# Side-chain swaps in a minibinder against a Pedobacter DUF6252 family protein

The target was a DUF6252 family protein from Pedobacter.

Target sequence: NGEVWLPKGGLLDQKLDLTYDPTYAGGSFGIFANRLLSSEDKMKLSIGLTGVNKTGTYYFNNNGVIYRNSKSDCYYFENRIVSGSLTITKLDLINKFISGTFEFKLEKSGCPIINATQGRFDLKIE

Starting binder sequence: NNEEEEIVARASRRRKLRPGDEVFLPTPDGEIFFAAVDPRGEVEVEAYPPDVEVLEAELDEIDGRPVVRMRVRRR

The two are predicted to dock like this:
């Protein structure tokens, strides 16, 4: 299927999805990663971008990344500062593959900073 | 500043949405929302742009594609 680098943890149940629609919103692109580390330790990471129509770097511009770890009361869904970017290195609509890298920082008052570096993906479009 | 409007976003999946699905809701104007489908099959918007309040959201279908109709208030 596809791979998304995630910072740590073992897996009990993991759902990985990619979506891409070149005909909507200038090219809508989404990555969804869900990891179940235990019944009490679940992790959600979702990335969304619009205007993705070619290879290159796309900036999150204070939106487009949400994160949740069930071991924390911090929900990086709202009232957060999102910085960083996602780079498309291969956009192959004939063979339906998209590859790239990403990095981001999530800042929320009263919550730890979430830093993701060296994010990678090589995903098939369904 | 306290405007209400309807936004229709194409859900990130082409197939009919099922309980437990997580979806990306891009709008034609490039705004980004995130939602999930609860166990009852209803949509819940989990994340939205700054200064936007989602008042209602419902799952619908246009031309065989799942969409989410949202009523929002901008601050």
């Amino acid at each position: 299927n596809g791979e998304v680098w995630l910072p740590k943890g073992g897996l009990l149940d993991q759902k990985l999805d990619l979506t891409y629609d070149p005909t909507y919103a200038g090219g809508s692109f989404g990555i969804f990663a869900n990891r179940l580390l235990s019944s009490e330790d679940k992790m959600k990471l979702s990335i969304g971008l619009t205007g993705v129509n070619k290879t290159g770097t796309y900036y999150f511009n204070n939106n487009g990344v949400i994160y949740r770890n069930s071991k924390s009361d911090c929900y990086y869904f709202e009232n957060r500062i999102v910085s960083g970017s996602l780079t498309i290195t291969k956009l192959d609509l004939i063979n339906k593959f998209i590859s790239g890298t990403f990095e981001f920082k999530l800042e929320k008052s009263g919550c730890p900073i979430i830093n993701a570096t060296q994010g990678r993906f090589d995903l098939k479009i369904e | 500043n306290n405007e209400e409007e309807e936004i229709v976003a194409r859900a990130s999946r082409r197939r009919k949405l099922r309980p437990g699905d997580e979806v990306f809701l891009p709008t034609p104007d490039g705004e980004i929302f995130f939602a999930a489908v609860d166990p009852r099959g209803e949509v819940e918007v989990e994340a939205y742009p700054p200064d936007v309040e989602v008042l209602e959201a419902e799952l619908d279908e246009i031309d065989g594609r799942p969409v989410v109709r949202m009523r929002v208030r901008r601050r």

All structures and binding changes described here came from computational prediction, and none was measured.

## The central strands

In round 1, swapping the binder's phenylalanine 24 to methionine gave a binder predicted to be tighter than the starting design. Phe24, on the second strand, had rested against the target's Ser28, Phe29, Phe32, Gly48 and Leu49, and Met24 kept all of these but Phe32. A flexible, unbranched side chain may have fitted this nearly flat patch more easily than a rigid ring. Elsewhere, the binder's Arg13 and Arg15 gained hydrogen bonds to the backbone of target Glu126, while its Arg10 lost a backbone hydrogen bond to target Tyr24. The variant became the working design.

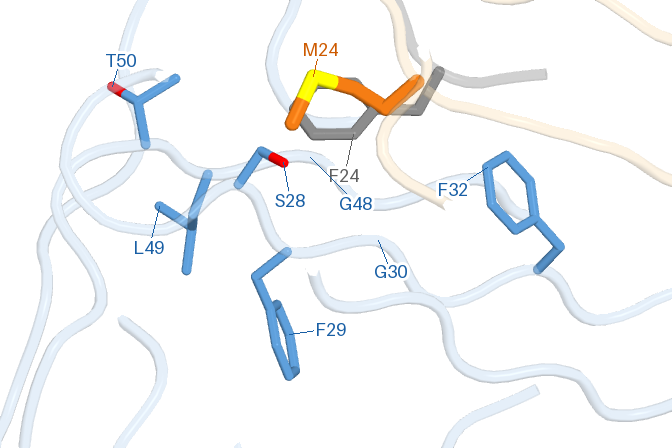
Phenylalanine 24 to methionine beside target Ser28, Phe29, Phe32, Gly48 and Leu49, with the old side chain in gray, the new one in orange and target residues in blue. Only one of the repeated predictions is pictured each time, with dashes for its possible hydrogen bonds; the description keeps to bonds found in a majority of the models.

Round 2 combined valine 23 to arginine, threonine 27 to serine, isoleucine 32 to arginine and alanine 47 to threonine. This sequence was predicted to bind far more loosely than the working design and was dropped. Binder Ala47 had sat against target Ile66, while Val23 had only grazed target Phe32, Thr27 target Tyr24, and Ile32 target Gly48, Asn63 and Gly64. The variant could not be placed reliably on the target, so its contacts were unknown. Long, charged arginines may have been poor substitutes for hydrophobic strand residues, but no single swap could be blamed.

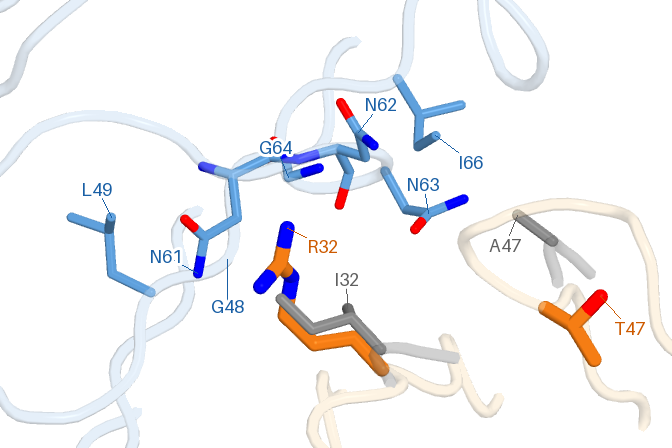
Isoleucine 32 to arginine and alanine 47 to threonine, laid onto the earlier design's pose near target Gly48, Asn63, Gly64 and Ile66.

Round 3 changed glutamate 22 to asparagine, proline 26 to glutamine, phenylalanine 34 to histidine and glutamate 46 to glutamine, for a large predicted loss of affinity. Both binder glutamates had formed salt bridges with target Lys44. Asn22 kept only a hydrogen bond to it, giving up Glu22's contacts with target Phe32 and Asn34, and Gln46 merely brushed target Phe77. His34 retained target Ser46 and Ile66 and bonded to the Asn63 backbone, but lost the old ring's contacts with Phe32, Ile47 and Gly48. Gln26 added hydrogen bonds to target Ser28 and the Leu49 backbone, and the whole binder shifted. The new polar contacts apparently did not make up for the lost charge pairing and hydrophobic cover, and the set was discarded.

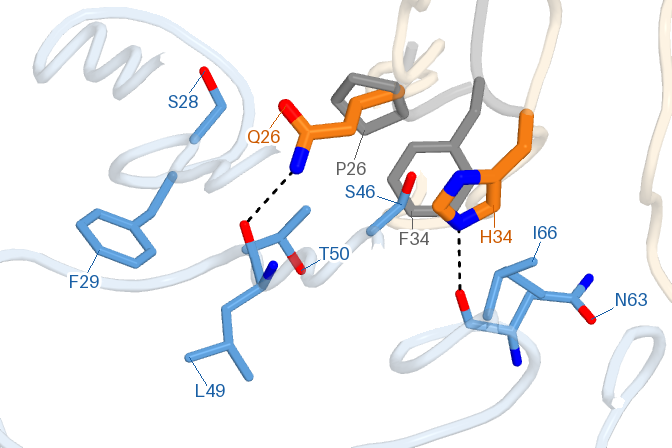
Proline 26 to glutamine and phenylalanine 34 to histidine, with target Ser28, Ser46, Leu49, Asn63 and Ile66.

Round 4 introduced methionine 24 to proline, proline 26 to phenylalanine, isoleucine 32 to glutamate and proline 39 to glutamate. The variant's computed affinity was far lower than that of the working design, which stayed in place. No dependable model of the complex emerged. Binder Met24 and Pro26 had covered the area around target Ser28, Ile32 had lain loosely near target Gly48, and the loop residue Pro39 had made no lasting contact. Proline lacks a backbone amide hydrogen and could have disrupted the strand at position 24, although this round did not isolate that effect.

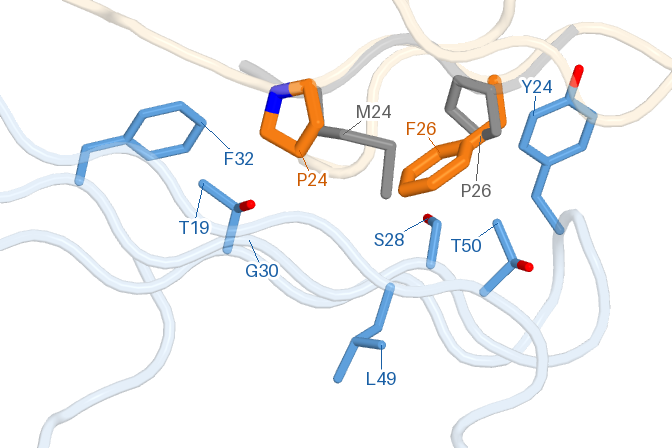
Proline 26 to phenylalanine and methionine 24 to proline, laid onto the earlier design's pose near target Tyr24, Ser28, Phe32 and Thr50.

## Around the target's Asp21, Tyr24 and Phe32, and the opposite rim

In round 5, as a result of proline 28 to glutamate, predicted affinity was neither gained nor lost. Both side chains at this binder loop position only skimmed target Tyr24, which probably left the new charge in solvent. The bonds from binder Arg13 and Arg15 to target Glu126 disappeared at no evident cost. Pro28 was retained.

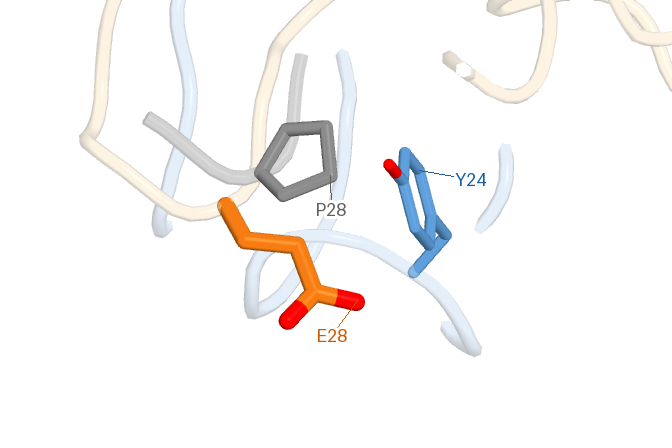
Proline 28 to glutamate next to target Tyr24.

In round 6, valine 23 to isoleucine left the binder likely on par with the working design, according to the prediction. Each of these branched, strand-friendly residues made only glancing contact with target Phe32, so the extra carbon seemed to find nothing to fill. Binder Arg13 again lost its bond to target Glu126, and the swap was not adopted.

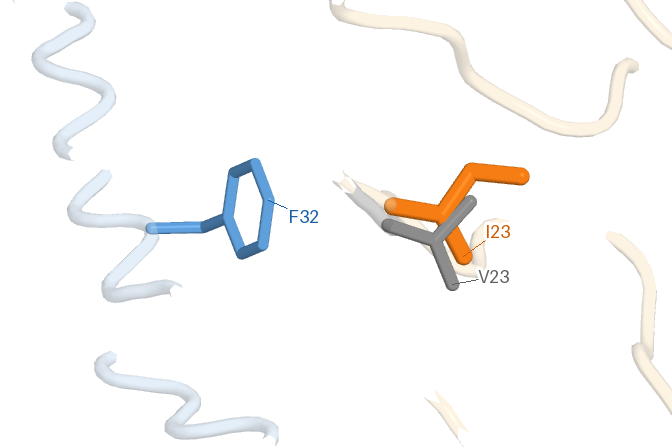
Valine 23 to isoleucine next to target Phe32.

The round 7 sequence, containing arginine 14 to proline, was predicted to bind with about unchanged tightness. Pro14, in a binder loop, still lay against target Asp21 but could not form the arginine's salt bridge, and the Arg13 and Arg15 bonds to target Glu126 were also lost. Exposed salt bridges often contribute little because water competes for both partners, which may have applied here. Arg14 stayed.

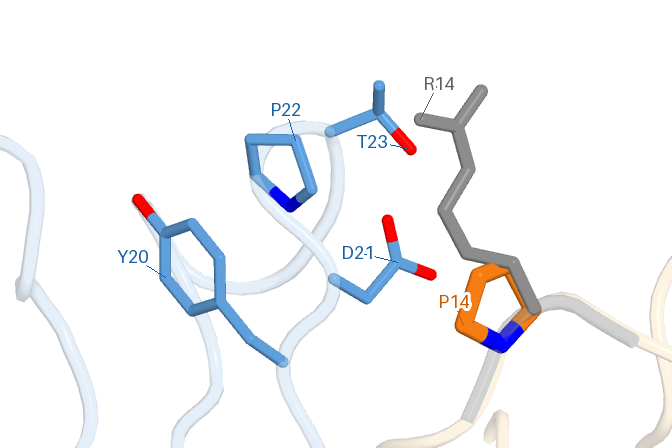
Arginine 14 to proline, with target Tyr20, Asp21, Pro22 and Thr23.

In round 8, proline 50 to serine gave approximate parity in predicted affinity. At this rim of the interface, the binder's loop proline had leaned on target Glu78, whereas the serine hydrogen-bonded to target Asn79. Binder Arg65 gained a hydrogen bond to target Thr23, and Arg13 lost its bond to target Glu126. These peripheral exchanges appeared to cancel or to matter little, and the working design was unchanged.

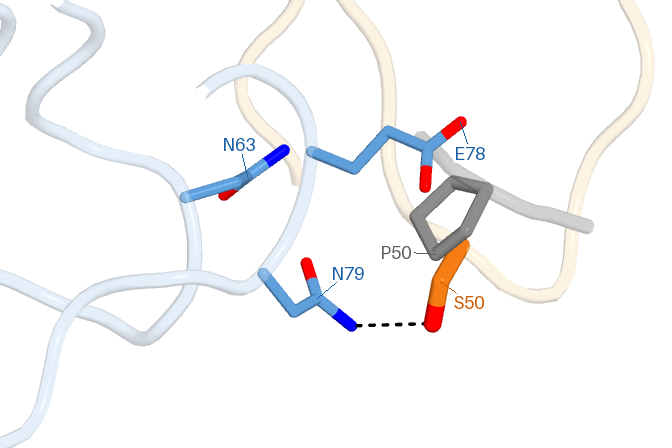
Proline 50 to serine, with target Asn63, Glu78 and Asn79.

Round 9 tested arginine 10 to glutamate, and the variant's modelled affinity was lower than the working design's. Arg10, on the binder's first strand, had lain against target Tyr24. Glu10 kept that contact and added a backbone hydrogen bond to the tyrosine, but brought a negative charge close to target Asp21. Replacing a complementary charge with a repulsive one was the likeliest cause, and the swap was rejected.

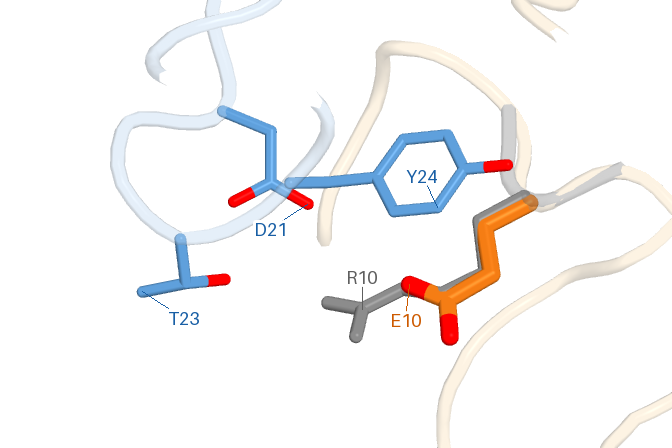
Arginine 10 to glutamate, with target Asp21, Thr23 and Tyr24.

In round 10, arginine 14 to isoleucine produced no clear gain or loss in predicted affinity. Ile14 stayed against target Asp21 without a salt bridge, and binder Met24 lost contact with target Ser28. Together with the proline result, this suggested that the charge at position 14 was dispensable. The swap was not carried forward.

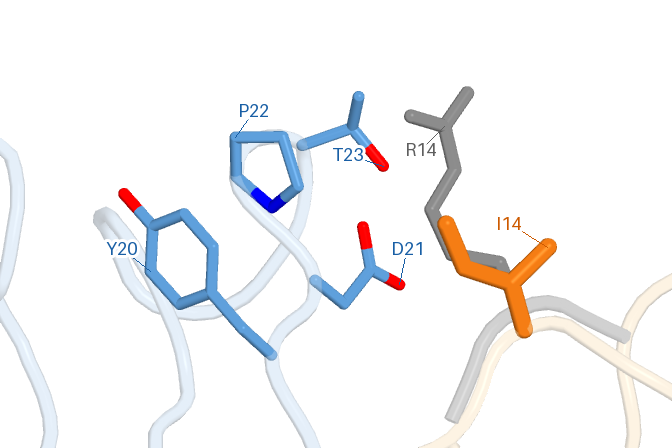
Arginine 14 to isoleucine, with target Tyr20, Asp21, Pro22 and Thr23.

## The target's sheet and its flanking loops

Round 11 combined serine 12 to asparagine, proline 26 to phenylalanine, tyrosine 48 to alanine and glutamate 56 to serine, yielding a binder predicted to be tighter than the working design. Asn12 kept the serine's hydrogen bond to target Thr19, lost its backbone pairing with Tyr20, and settled against Thr19 and Phe32. Phe26 covered target Tyr24, Ser28 and Thr50, giving up the proline's Ala25 contact and backbone bond to Tyr24. Binder Tyr48 had scarcely reached target Asn63, whereas the backbone of Ala48 bonded to both Asn63 and Glu78. Position 56 stayed clear of the target, and binder Met24 extended onto target Gly30 and Ile31.

An aromatic ring beside the target's tyrosine and a smaller residue allowing closer backbone approach were both plausible contributors, but neither was tested alone. Phe26 had also been present in round 4, so its effect there could not be read from that combination. All four swaps entered the working design.

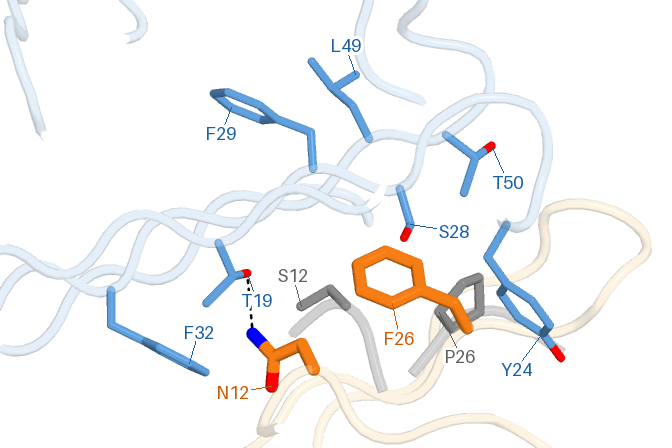
Proline 26 to phenylalanine and serine 12 to asparagine, with target Thr19, Tyr24, Ser28, Phe32 and Thr50.

The round 12 sequence, carrying arginine 10 to phenylalanine, was predicted to bind more loosely and was set aside. In the current working design, Arg10 both touched target Tyr24 and formed a salt bridge with target Asp21. Phe10 preserved only the tyrosine contact. Binder Arg14 picked up a salt bridge to Asp21, but other contacts lapsed, including that of binder Arg13 with target Phe32. Since acidic and neutral replacements had both fared worse, positive charge at position 10 appeared to matter.

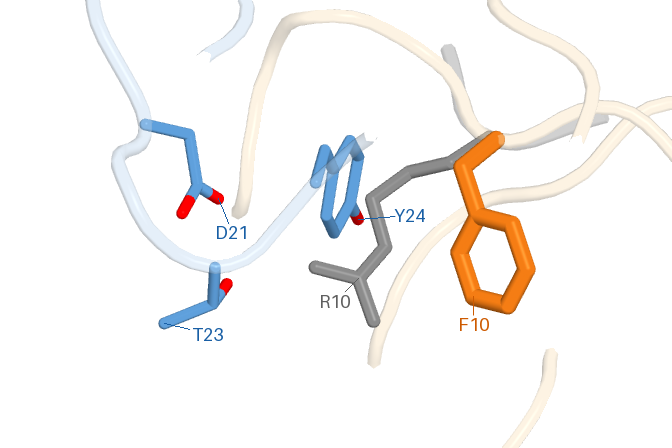
Arginine 10 to phenylalanine, with target Asp21, Thr23 and Tyr24.

In round 13, proline 49 to isoleucine brought a large predicted loss of affinity, and Pro49 was kept. The isoleucine actually made fuller contact with target Asn63 than the proline had, so the local contacts did not explain the result. Farther away, binder Phe34 gained contact with target Phe32, but Arg13 lost it, Met24 left target Ile31, and Gly30 lost its backbone bond to target Thr50. The proline's rigidity may have held this binder loop in a useful shape.

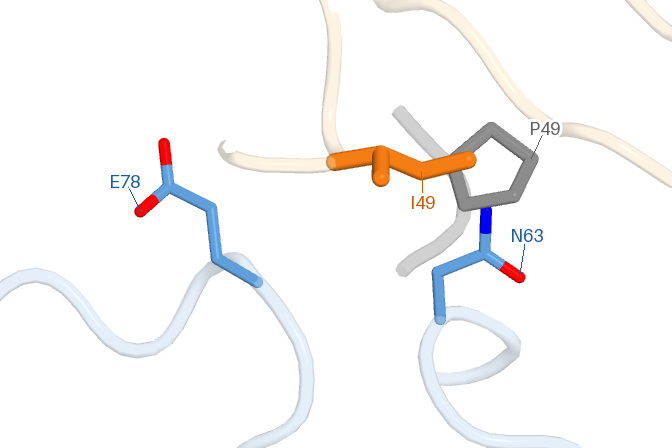
Proline 49 to isoleucine, with target Asn63 and Glu78.

Round 14 changed proline 50 to alanine, and the variant's computed affinity seemed about the same as the working design's. Binder Pro50 had by now come to rest on target Asn62, while Ala50 made no persistent contact. As with serine earlier, removing this proline cost little, which suggested a tolerant rim position. The swap was not retained.

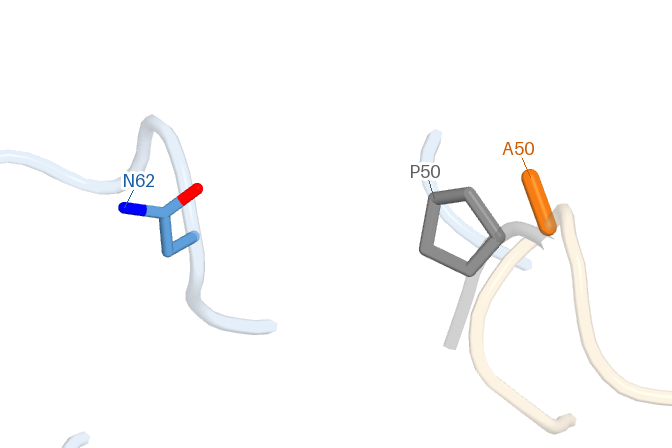
Proline 50 to alanine near target Asn62.

In round 15, as a result of alanine 36 to threonine, the binder gained predicted affinity. Ala36, on the third strand, had not engaged the target, and Thr36 only just reached target Lys44, too little to account for the gain. The backbone bond from binder Gly30 moved from target Thr50 to Asn61, Ala47 gained one to target Asn63, and Ala48 lost its bond to target Glu78. Threonine favors strands more than alanine does and may have steadied the binder's sheet. The variant became the working design.

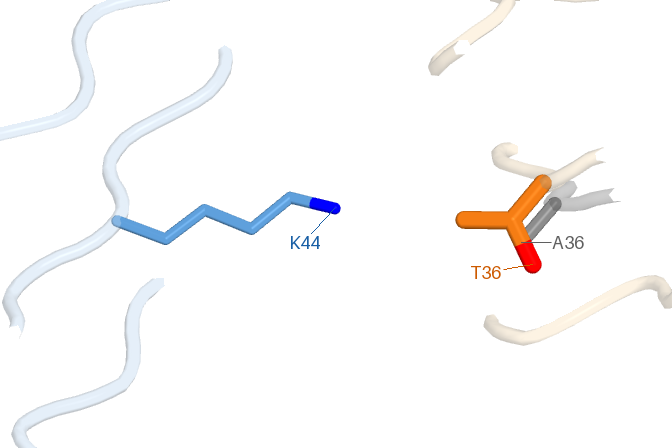
Alanine 36 to threonine near target Lys44.

In round 16, isoleucine 32 to alanine left the binder likely far looser than the working design in the prediction, and was rejected. Ile32, on the third strand, had been seated on target Gly48, Leu49 and Thr50. Ala32 kept the backbone bond to target Asn63 and touched that residue, but no longer reached the hydrophobic patch. The binder shifted, and its Asn12 and Glu22 lost their hydrogen bonds to target Thr19 and Asn34, respectively. The isoleucine's bulk apparently anchored the pose, a reading consistent with the combinations that had placed arginine or glutamate there.

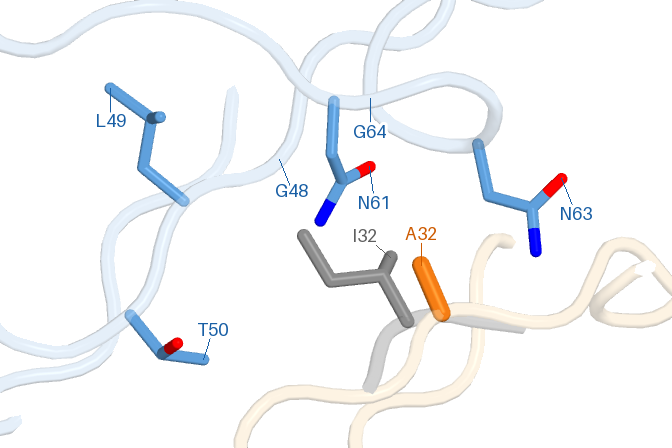
Isoleucine 32 to alanine, with target Gly48, Leu49, Thr50 and Asn63.

## The whole interface

The best design was the one from round 15, which differed from the start by Asn12, Met24, Phe26, Thr36, Ala48 and Ser56. It was predicted to bind far more tightly than the starting design, and its interface was modelled with confidence.

Final binder sequence: NNEEEEIVARANRRRKLRPGDEVMLFTPDGEIFFATVDPRGEVEVEAAPPDVEVLSAELDEIDGRPVVRMRVRRR

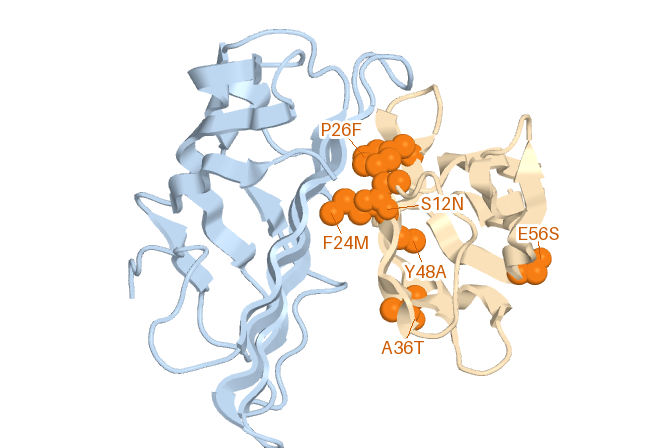
The whole final complex, with the target in pale blue, the binder in pale orange and the side chains that differ from the start as orange spheres.

The predictions favored a hydrophobic binder face over the target's strands around Gly30, Phe32, Gly48 and Ile66. That face called for a flexible methionine at binder position 24 and a bulky aliphatic residue at 32, flanked by Phe26 and Phe34, whose individual contributions were not isolated. Around it, the models favored a positive side chain at position 10 facing target Asp21 and Tyr24, proline at 49 beside target Asn63, and threonine over alanine at 36. Glu22 and Glu46 paired with target Lys44 and appeared worth keeping, although they were changed only in combination.

Binder positions 14, 23, 28 and 50 tolerated their single swaps without predicted benefit. The changes to avoid, by these predictions, were shrinking Ile32, removing or reversing the charge of Arg10, replacing Pro49 with isoleucine, and introducing several polar, charged or strand-breaking residues into the central strands at once.